# Mutating an antibody Fv against dodecin

Target, the flavin-binding protein dodecin: MSDHVYKQIELTGSSTQSIQHAIENAIEKASRTLRNLHWFEVTDTRGHIESGKVIHWQVSLKVGLRIED

Starting Fv, numbered sequentially along each chain: VH: EVQLVESGGGLVQPKGSLKLSCATSGFTFSKYDMHWVRQAPGKDLEWVARIDNKKRKYATYYAASVKDRITISRDDSQSMLYLEMNSLRSEDTAMYYCVRPKDSEDIVLPEFWGQGTTLTVSS VL: EIQMTQTTSSLSASLGDRVTISCRASQDVNDILNWYQQQPDGAVKLLIYYASELHSGVPSRFSGSGSGTDYSLTITNLEQEDIATYFCQQTFEEPLTFGGGTKLEIK

Modelled complex:
């Protein structure tokens, strides 16, 4: 691993299916315009409950973008 | 030296068609995404379309204002970028720029801009 | 879609002045914001990317700042070659929208 500098951004992904899918949705959407995404850190996980069921997941991420000159 | 040279602009009638070209040199064309950006006289710059590089399978993306009328394409063997426009309207009158990103893989924001070619759609 | 607003459409200043050009996004763009210089002949070049990163070969008298929805470009020691129109652009999400531009004139 080379020495690199990263800029951090914050994303929130959502999914009706799973925590993993919520993360993947956020990364996939951001990757359309940002090609230098290298790592992520989950900072928060939340769910919406309706009638005793979890119907929606939200996952907040810090994502590292590699900076090059 | 990176060079981007647009051509194919001119005067066309409404509902007409035109194909713009951008000849590129000085870099490995197939590694880069490419964009078209336009600017109507006295107006803002408007992103028009992007075509991904070879590694990302040449996927295409369009601004809503031009979808279904405009096709972006490329020929990596000739290092050429194209914009085919159909059903032209007066609002398509603009200077059209060929644009290459800063980097092929990491920082893919616009950096190199051609001088532009002018399309005028007569009313 | 994210709208970019430059409320000042033109700005007059004297040689040697310090000027600041503002750009506002309709929503947070996470500092993924670029500044461009467009010459009177139409030629465009990149000045600043990621809100504050100076592009290679750009004079250090240009600088960018801001976060969230509010960003600015500062030019110090204004020179004759700085007569141009300055555009911001967000590249955080498609469509990759531009601000309306700020035309800089020298008195």
């Amino acid at each position: 691993m080379s020495d690199h500098v990263y800029k951090q951004i914050e994303l929130t992904g959502s999914s009706t299916q799973s925590i993993q899918h919520a993360i993947e949705n956020a990364i996939e959407k951001a990757s359309r315009t940002l090609r230098n995404l290298h790592w992520f850190e989950v900072t928060d996980t939340r769910g919406h409950i309706e009638s005793g069921k979890v119907i929606h997941w939200q996952v907040s991420l810090k994502v590292g973008l590699r900076i090059e000159d | 030296e990176v060079q981007l040279v647009e051509s194919g602009g001119g005067l066309v009638q409404p509902k007409g068609s035109l194909k713009l070209s951008c000849a590129t040199s000085g870099f490995t064309f197939s590694k880069y995404d490419m964009h078209w950006v336009r600017q109507a006289p006295g107006k803002d710059l408007e992103w028009v379309a992007r075509i991904d590089n070879k590694k990302r399978k040449y996927a295409t993306y369009y601004a809503a204002s031009v979808k279904d009328r405009i096709t972006i394409s490329r020929d990596d063997s000739q290092s050429m970028l194209y914009l085919e426009m159909n059903s032209l309207r007066s609002e398509d009158t603009a200077m059209y720029y060929c644009v290459r990103p800063k980097d092929s893989e990491d920082i893919v924001l616009p950096e190199f801009w051609g001088q532009g070619t002018t399309l005028t759609v007569s009313s | 879609e994210i709208q970019m607003t430059q409320t000042t459409s033109s700005l007059s200043a004297s040689l040697g002045d310090r000027v600041t050009i503002s750009c506002r996004a309709s929503q947070d763009v996470n500092d993924i914001l670029n500044w461009y210089q467009q010459q009177p002949d139409g030629a465009v070049k990149l000045l600043i990317y990621y809100a504050s990163e100076l592009h290679s070969g750009v004079p250090s008298r240009f600088s960018g700042s801001g976060s969230g929805t509010d960003y600015s470009l500062t030019i110090t020691n204004l020179e004759q070659e700085d007569i141009a129109t300055y555009f911001c652009q967000q590249t955080f999400e498609e469509p990759l929208t531009f601000g309306g531009g700020t035309k800089l004139e020298i008195k």

None of these antibodies was made or assayed, so every structure and binding effect here is a prediction.

## Step 1: heavy-chain Arg50→Glu and light-chain Glu93→Tyr

This pair was predicted to impair binding. Heavy-chain Arg50, in CDR-H2, had hydrogen-bonded to the backbone of target Arg32 while lying near the like charges of Arg32 and Arg35. Light-chain Glu93 had only grazed target Thr33. Glutamate looked suited to those arginines, but the variant had no reliable pose to explain the result. The starting design remained the baseline.

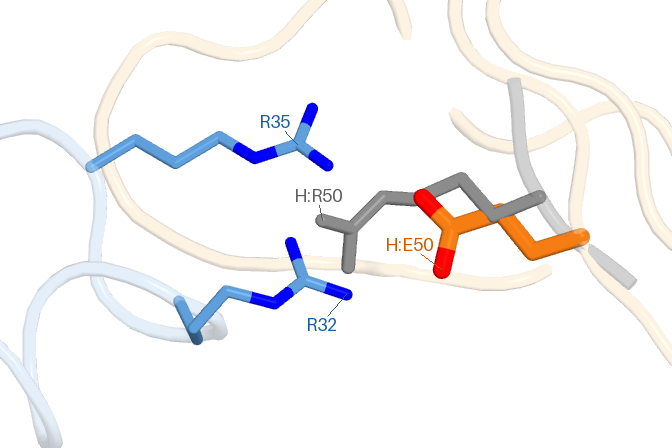
Heavy-chain Arg50→Glu beside Arg32 and Arg35, with the old side chain gray, the new one orange and target residues blue. The close-ups each come from a single predicted structure, whose polar contacts are dashed; only those that persist from model to model count as bonds in the text.

## Step 2: light-chain Asp31→Thr and Leu96→His

Predicted binding was greatly impaired, and both mutations were dropped. Asp31 in CDR-L1 had formed a salt bridge with target Lys7, which neutral threonine could not replace. Leu96 had merely brushed target Thr33. The lost charge may have mattered, although the new complex could not be modelled with confidence.

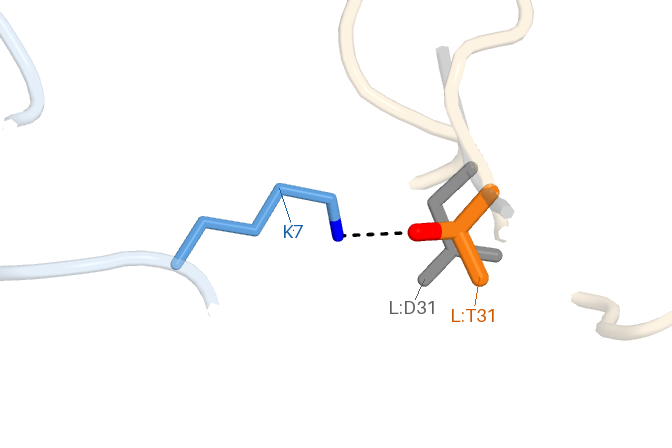
Light-chain Asp31→Thr with target Lys7.

## Step 3: heavy-chain Arg50→Gln and Arg56→Gly

These CDR-H2 mutations were predicted to impair binding and were not kept. Both removed positive charge near target Arg35, but Arg56 had also packed against that residue, and Arg50 had bonded to the target's Arg32 backbone. Lost contacts may have outweighed the relief from repulsion; the pose was too uncertain to tell.

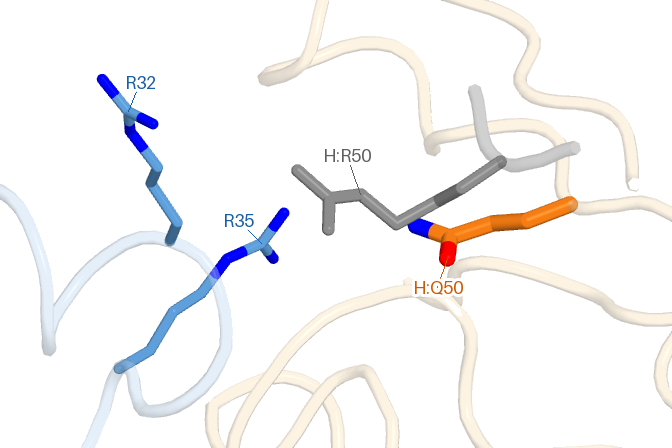
Heavy-chain Arg50→Gln with target Arg32 and Arg35.

## Step 4: light-chain Tyr50→Arg and Glu94→His

The prediction was again impaired binding, so the baseline stood. Tyr50 in CDR-L2 had packed against target Lys7 and hydrogen-bonded to Asn36, while Glu94 in CDR-L3 had paired with target Arg32. No dependable pose emerged, but the mutations plausibly made the antibody too positive for these basic residues.

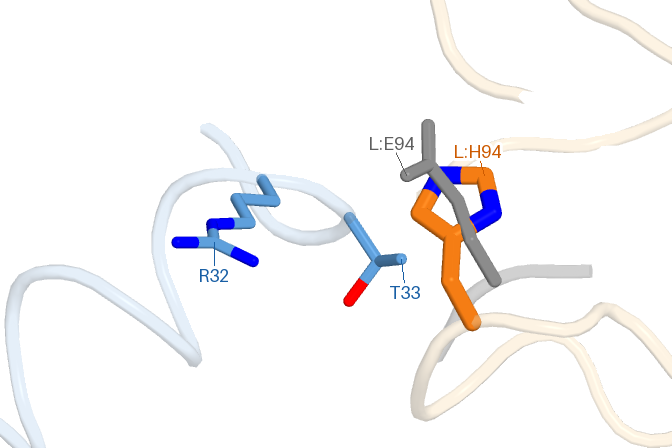
Light-chain Glu94→His with target Arg32 and Thr33.

## Step 5: heavy-chain Ile107→Arg and Val108→Asp

Charging these two CDR-H3 positions was predicted to impair binding severely, and the variant was discarded. Val108 had packed against target Arg35, and Ile107 had lightly touched Asn36. The new arrangement was unresolved, though this stretch may need nonpolar side chains, since charged groups are costly to bury.

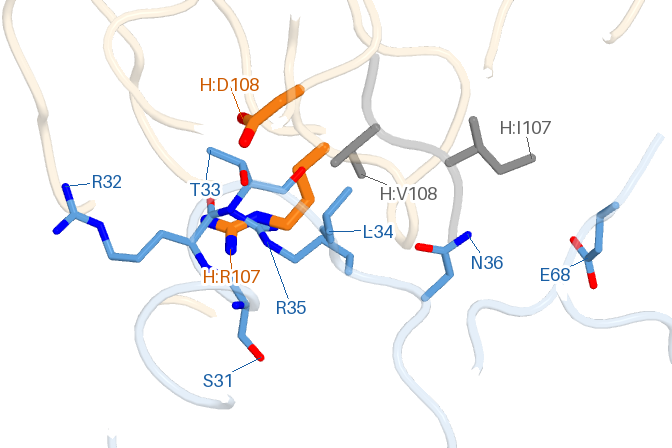
Heavy-chain Ile107→Arg and Val108→Asp with target residues Ser31 through Asn36.

## Step 6: heavy-chain Asp33→Gly and light-chain Ile32→Lys

Together these were predicted to impair binding, and neither was retained. Glycine removed the CDR-H1 carboxylate that had paired with target Arg35. Lysine put a charge where Ile32 of CDR-L1 had rested against target Leu34. Either could have hurt, and no trustworthy pose distinguished them.

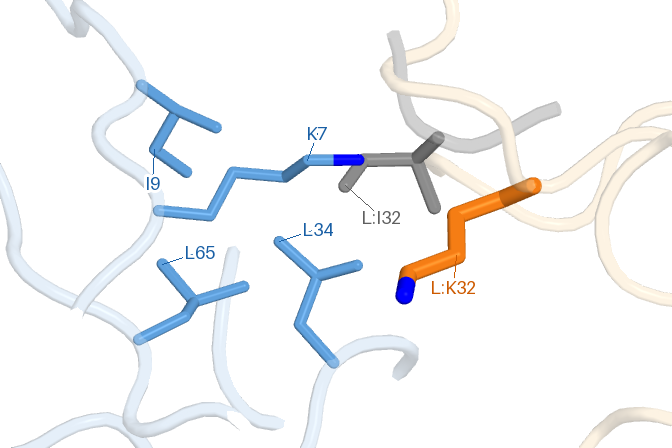
Light-chain Ile32→Lys with target Lys7, Ile9, Leu34 and Leu65.

## Step 7: heavy-chain Asp33→Glu and Glu105→Val, light-chain Ile32→Asn and Tyr49→Asp

The four mutations were predicted to impair binding and were set aside. Heavy-chain Glu105 and light-chain framework Tyr49 had been marginal contacts. The other two mutations lengthened the acid facing target Arg35 and made the partner of target Leu34 polar. With the pose uncertain, no single cause could be identified.

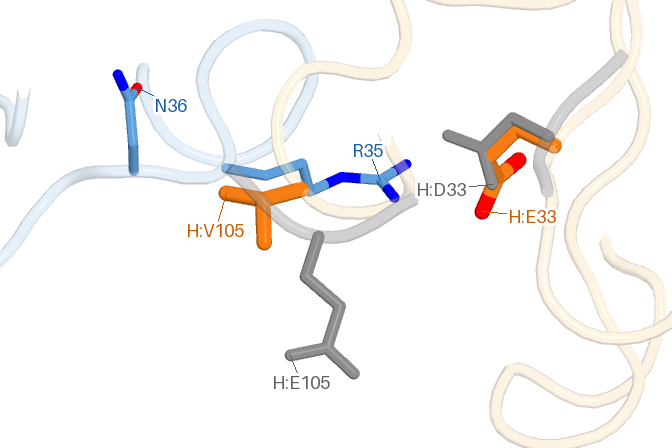
Heavy-chain Glu105→Val and Asp33→Glu with target Arg35 and Asn36.

## Step 8: heavy-chain Asp106→Tyr and light-chain Tyr50→Trp

Predicted binding was essentially unchanged, and the baseline stayed. In CDR-H3, Tyr106 gave up aspartate's salt bridge with target Arg66 but packed against Arg66 and Ile67 and hydrogen-bonded to the Glu68 backbone. Light-chain Trp50 still lay against target Lys7 but lost the bond to Asn36, and light-chain Asp31 lost its salt bridge. Gains and losses apparently cancelled.

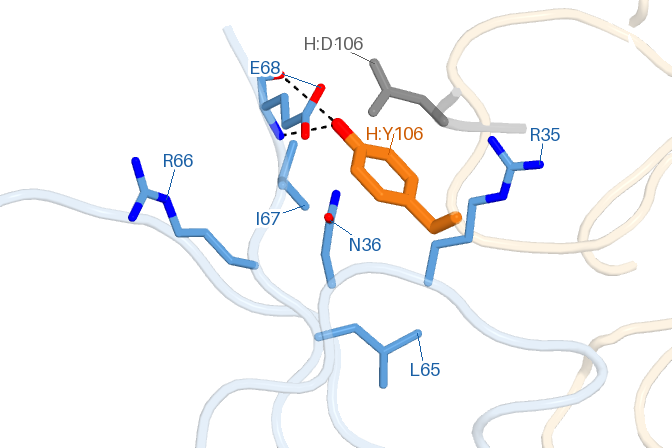
Heavy-chain Asp106→Tyr with target Arg35, Asn36 and Leu65 through Glu68.

## Step 9: light-chain Asn30→Gln and Thr91→Ser

This pair was predicted to improve binding and became the baseline. In CDR-L1, the longer Gln30 kept asparagine's contacts with target Ile9 and the Glu10 backbone, and added packing against Glu10. In CDR-L3, Ser91 hydrogen-bonded through its backbone to target Thr33, which Thr91 had only skimmed.

CDR-H3 also shifted: Ile107 packed against target Leu34 and Val108 made a backbone bond with Thr33, while Asp106 lost its backbone bond and packing with Asn36. The smaller serine may have let the loops settle closer, though neither mutation was tried alone.

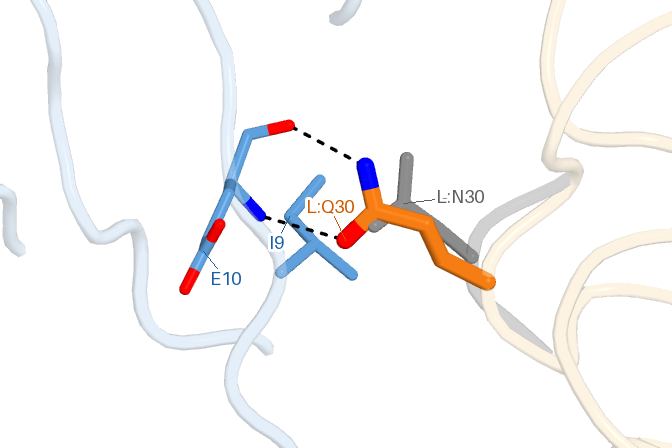
Light-chain Asn30→Gln with target Ile9 and Glu10.

## Step 10: light-chain Tyr49→Arg and Ser91→Arg

Two new arginines were predicted to impair binding sharply and were rejected. Framework Tyr49 had no stable target contact, whereas Ser91 had bonded to target Thr33. The variant lacked a credible pose, but a bulky cation at position 91 may have crowded that site.

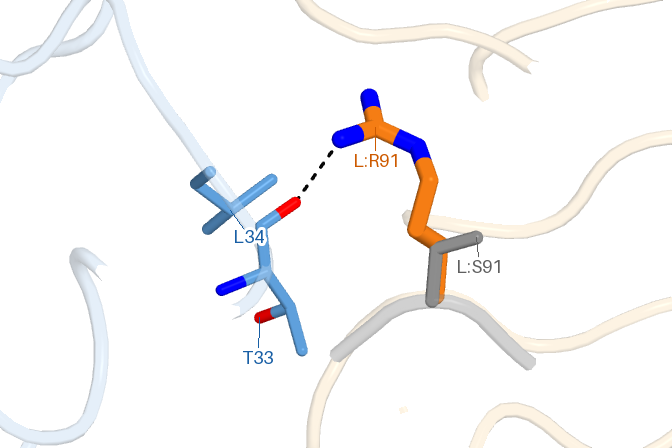
Light-chain Ser91→Arg with target Thr33 and Leu34.

## Step 11: heavy-chain Arg50→Glu and light-chain Glu94→Asp

The combination was predicted to improve binding and was carried forward. Heavy-chain Glu50 traded a backbone hydrogen bond and a nearby like charge for salt bridges with both target Arg32 and Arg35. Light-chain Asp94 added a bridge to Arg32, which Glu94 no longer made in the baseline. Complementary charge probably helped. Arg50→Glu had fared differently in step 1, so its partner mutation or the background evidently mattered.

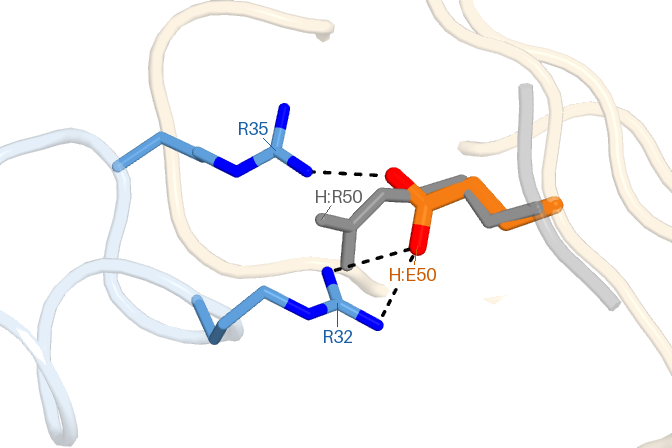
Heavy-chain Arg50→Glu with target Arg32 and Arg35.

## Step 12: heavy-chain Asp52→Glu and light-chain Ser91→Thr

Although conservative, these mutations were predicted to impair binding greatly, leaving the baseline in place. Glu52 in CDR-H2 kept the salt bridge with target Arg35, and light-chain Thr91 kept the backbone bond to Thr33. Light-chain Glu93 lost its packing against target Lys29, but the contacts did not explain so large an effect.

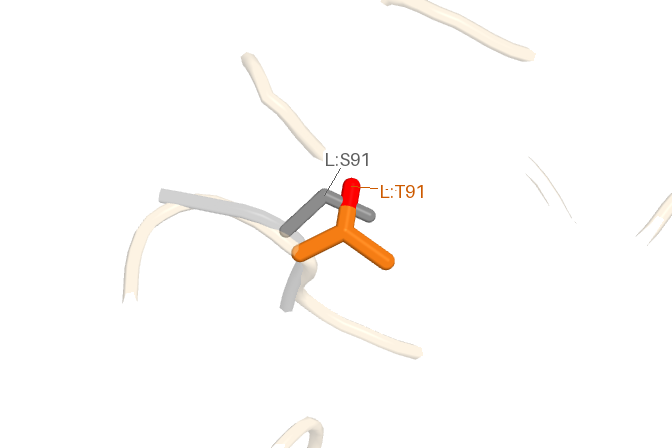
Close-up of light-chain Ser91→Thr.

## Step 13: heavy-chain Ile107→Leu and light-chain Phe92→Leu

The two leucines were predicted to impair binding and were not adopted. Heavy-chain Ile107 had packed against target Leu34 and Leu65, whereas leucine made only glancing contacts. In CDR-L3, Leu92 preserved the backbone bond to target Thr33 but lost phenylalanine's packing against Leu11 and Leu34. This nonpolar patch seemed to depend on shape as well as hydrophobicity.

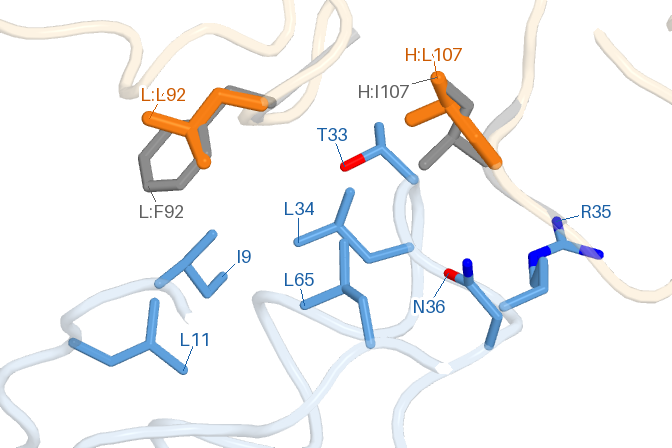
Light-chain Phe92→Leu and heavy-chain Ile107→Leu with target residues including Leu11, Leu34 and Leu65.

## Step 14: heavy-chain Ser104→Pro, light-chain Asp31→Glu, Glu53→Lys and Asp94→Ala

This set was predicted to improve binding and became the new baseline. Light-chain Glu31 maintained the salt bridge with target Lys7, and Ala94 still packed against Arg32 despite giving up its bridge. Light-chain Lys53 and heavy-chain Pro104 only grazed target Ile67 and Arg35, respectively. Light-chain Tyr50 regained a hydrogen bond to target Asn36. Proline may have stiffened CDR-H3, but no one mutation could be credited.

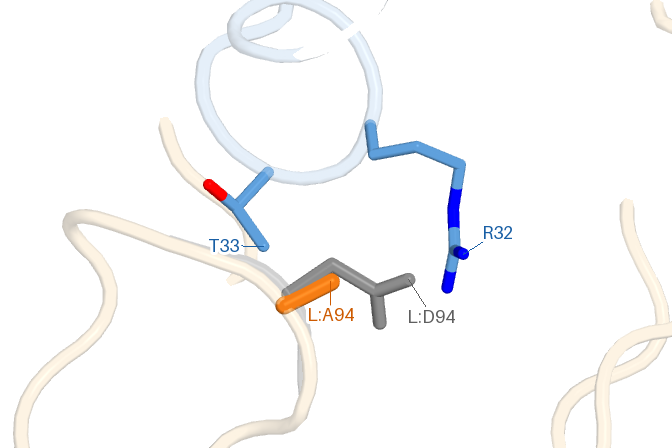
Light-chain Asp94→Ala with target Arg32 and Thr33.

## Step 15: heavy-chain Asp106→Pro and light-chain Ala94→Gly

Binding was predicted to be heavily impaired, and both were abandoned. Heavy-chain Asp106 had bonded backbone to backbone with target Arg35 and hydrogen-bonded to Asn36. Proline has no backbone NH and restricts loop shape, while glycine removed the light-chain methyl group facing target Arg32. Both were plausible causes, though no firm pose was obtained.

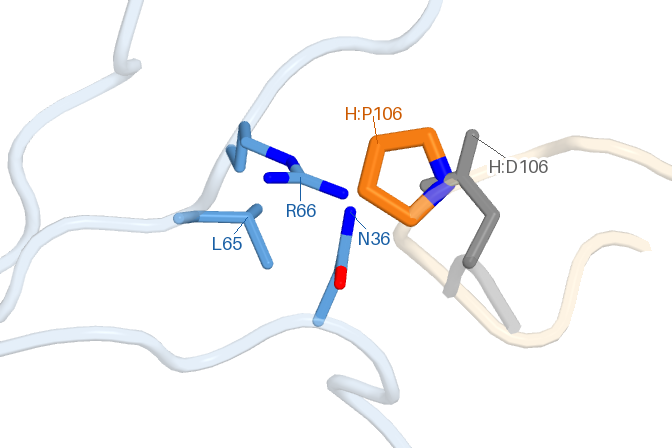
Heavy-chain Asp106→Pro with target Asn36, Leu65 and Arg66.

## Step 16: heavy-chain Arg56→Tyr, Pro104→Tyr and Ile107→Leu, light-chain Tyr50→Leu

These four were predicted to impair binding substantially, so the baseline held. Heavy-chain Tyr56 kept its packing against target Arg35 without the like charge and bonded to Asn36, while Tyr104 made little contact. However, heavy-chain Leu107 again lost the packing against target Leu34, and light-chain Leu50 exchanged target Lys7 and Asn36 for Ile67. Heavy-chain Val108 also stopped packing against Arg35. These losses probably outweighed the new contacts.

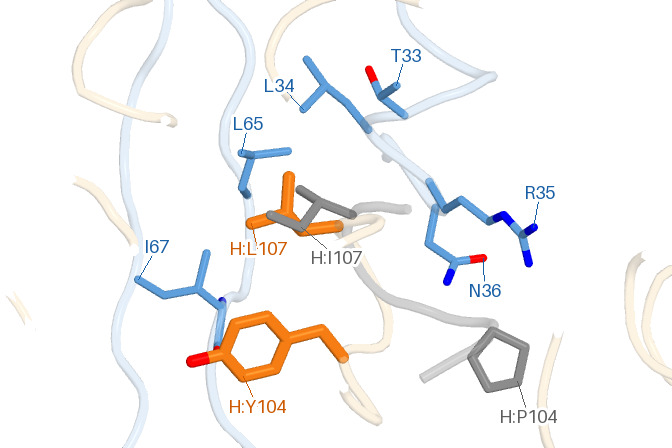
Heavy-chain Ile107→Leu and Pro104→Tyr with target Thr33 through Asn36, Leu65 and Ile67.

## Step 17: light-chain Ser91→Asp and Glu93→Gln

A large impairment of binding was predicted, and this CDR-L3 pair was dropped. Asp91 retained the backbone bond to target Thr33 and Gln93 gained packing against Lys29, but heavy-chain Val108 lost its packing against target Arg35. Aspartate may have been too large or too charged here, although the contacts explained little.

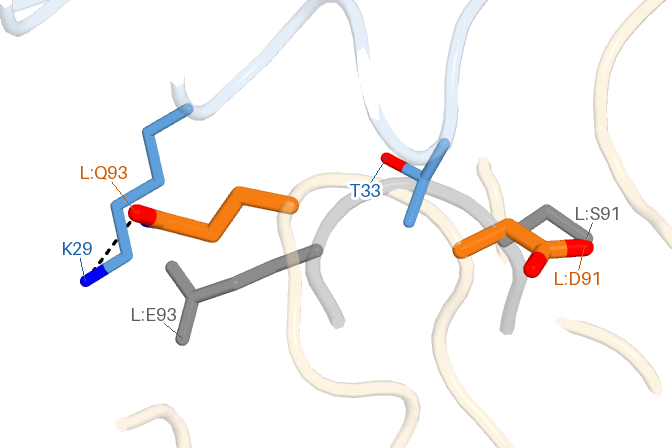
Light-chain Glu93→Gln and Ser91→Asp with target Lys29 and Thr33.

## The resulting design

The best design came from step 14 and was predicted to bind far better than the start, with a confidently modelled interface. It carried heavy-chain Arg50→Glu and Ser104→Pro, and light-chain Asn30→Gln, Asp31→Glu, Glu53→Lys, Thr91→Ser and Glu94→Ala.

Final sequence: VH: EVQLVESGGGLVQPKGSLKLSCATSGFTFSKYDMHWVRQAPGKDLEWVAEIDNKKRKYATYYAASVKDRITISRDDSQSMLYLEMNSLRSEDTAMYYCVRPKDPEDIVLPEFWGQGTTLTVSS VL: EIQMTQTTSSLSASLGDRVTISCRASQDVQEILNWYQQQPDGAVKLLIYYASKLHSGVPSRFSGSGSGTDYSLTITNLEQEDIATYFCQQSFEAPLTFGGGTKLEIK

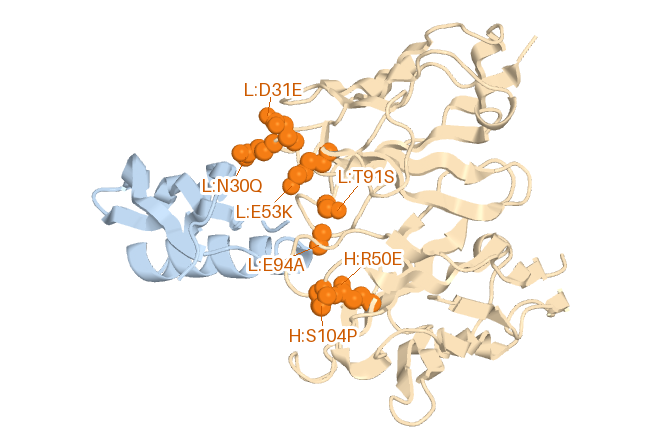
The final complex, with dodecin pale blue, the antibody pale orange and side chains that differ from the start as orange spheres.

## What dodecin wants from a binder

The predictions favored acids around the target's basic residues: heavy-chain Asp33, Glu50 and Asp52 at loop residue Arg35, with Glu50 also reaching helical Arg32, and light-chain Glu31 at Lys7. Alanine sufficed at light-chain 94.

They also favored well-fitted nonpolar side chains, with heavy-chain Ile107 on target Leu34, Val108 on Thr33 and Arg35, and light-chain Phe92 on Leu11. Light-chain Gln30 and Tyr50 supplied packing and hydrogen bonds along the target's Lys7–Glu10 strand and at Asn36. Backbone bonds from heavy-chain 106 and 108 and light-chain 91 and 92 held target Thr33 and Arg35.

The predictions argued against anything larger than serine at light-chain 91, charges at heavy-chain 107 and 108, proline at heavy-chain 106, and leucine in place of heavy-chain Ile107 or light-chain Tyr50 and Phe92. Because mutations always came in groups, each of these preferences is an inference.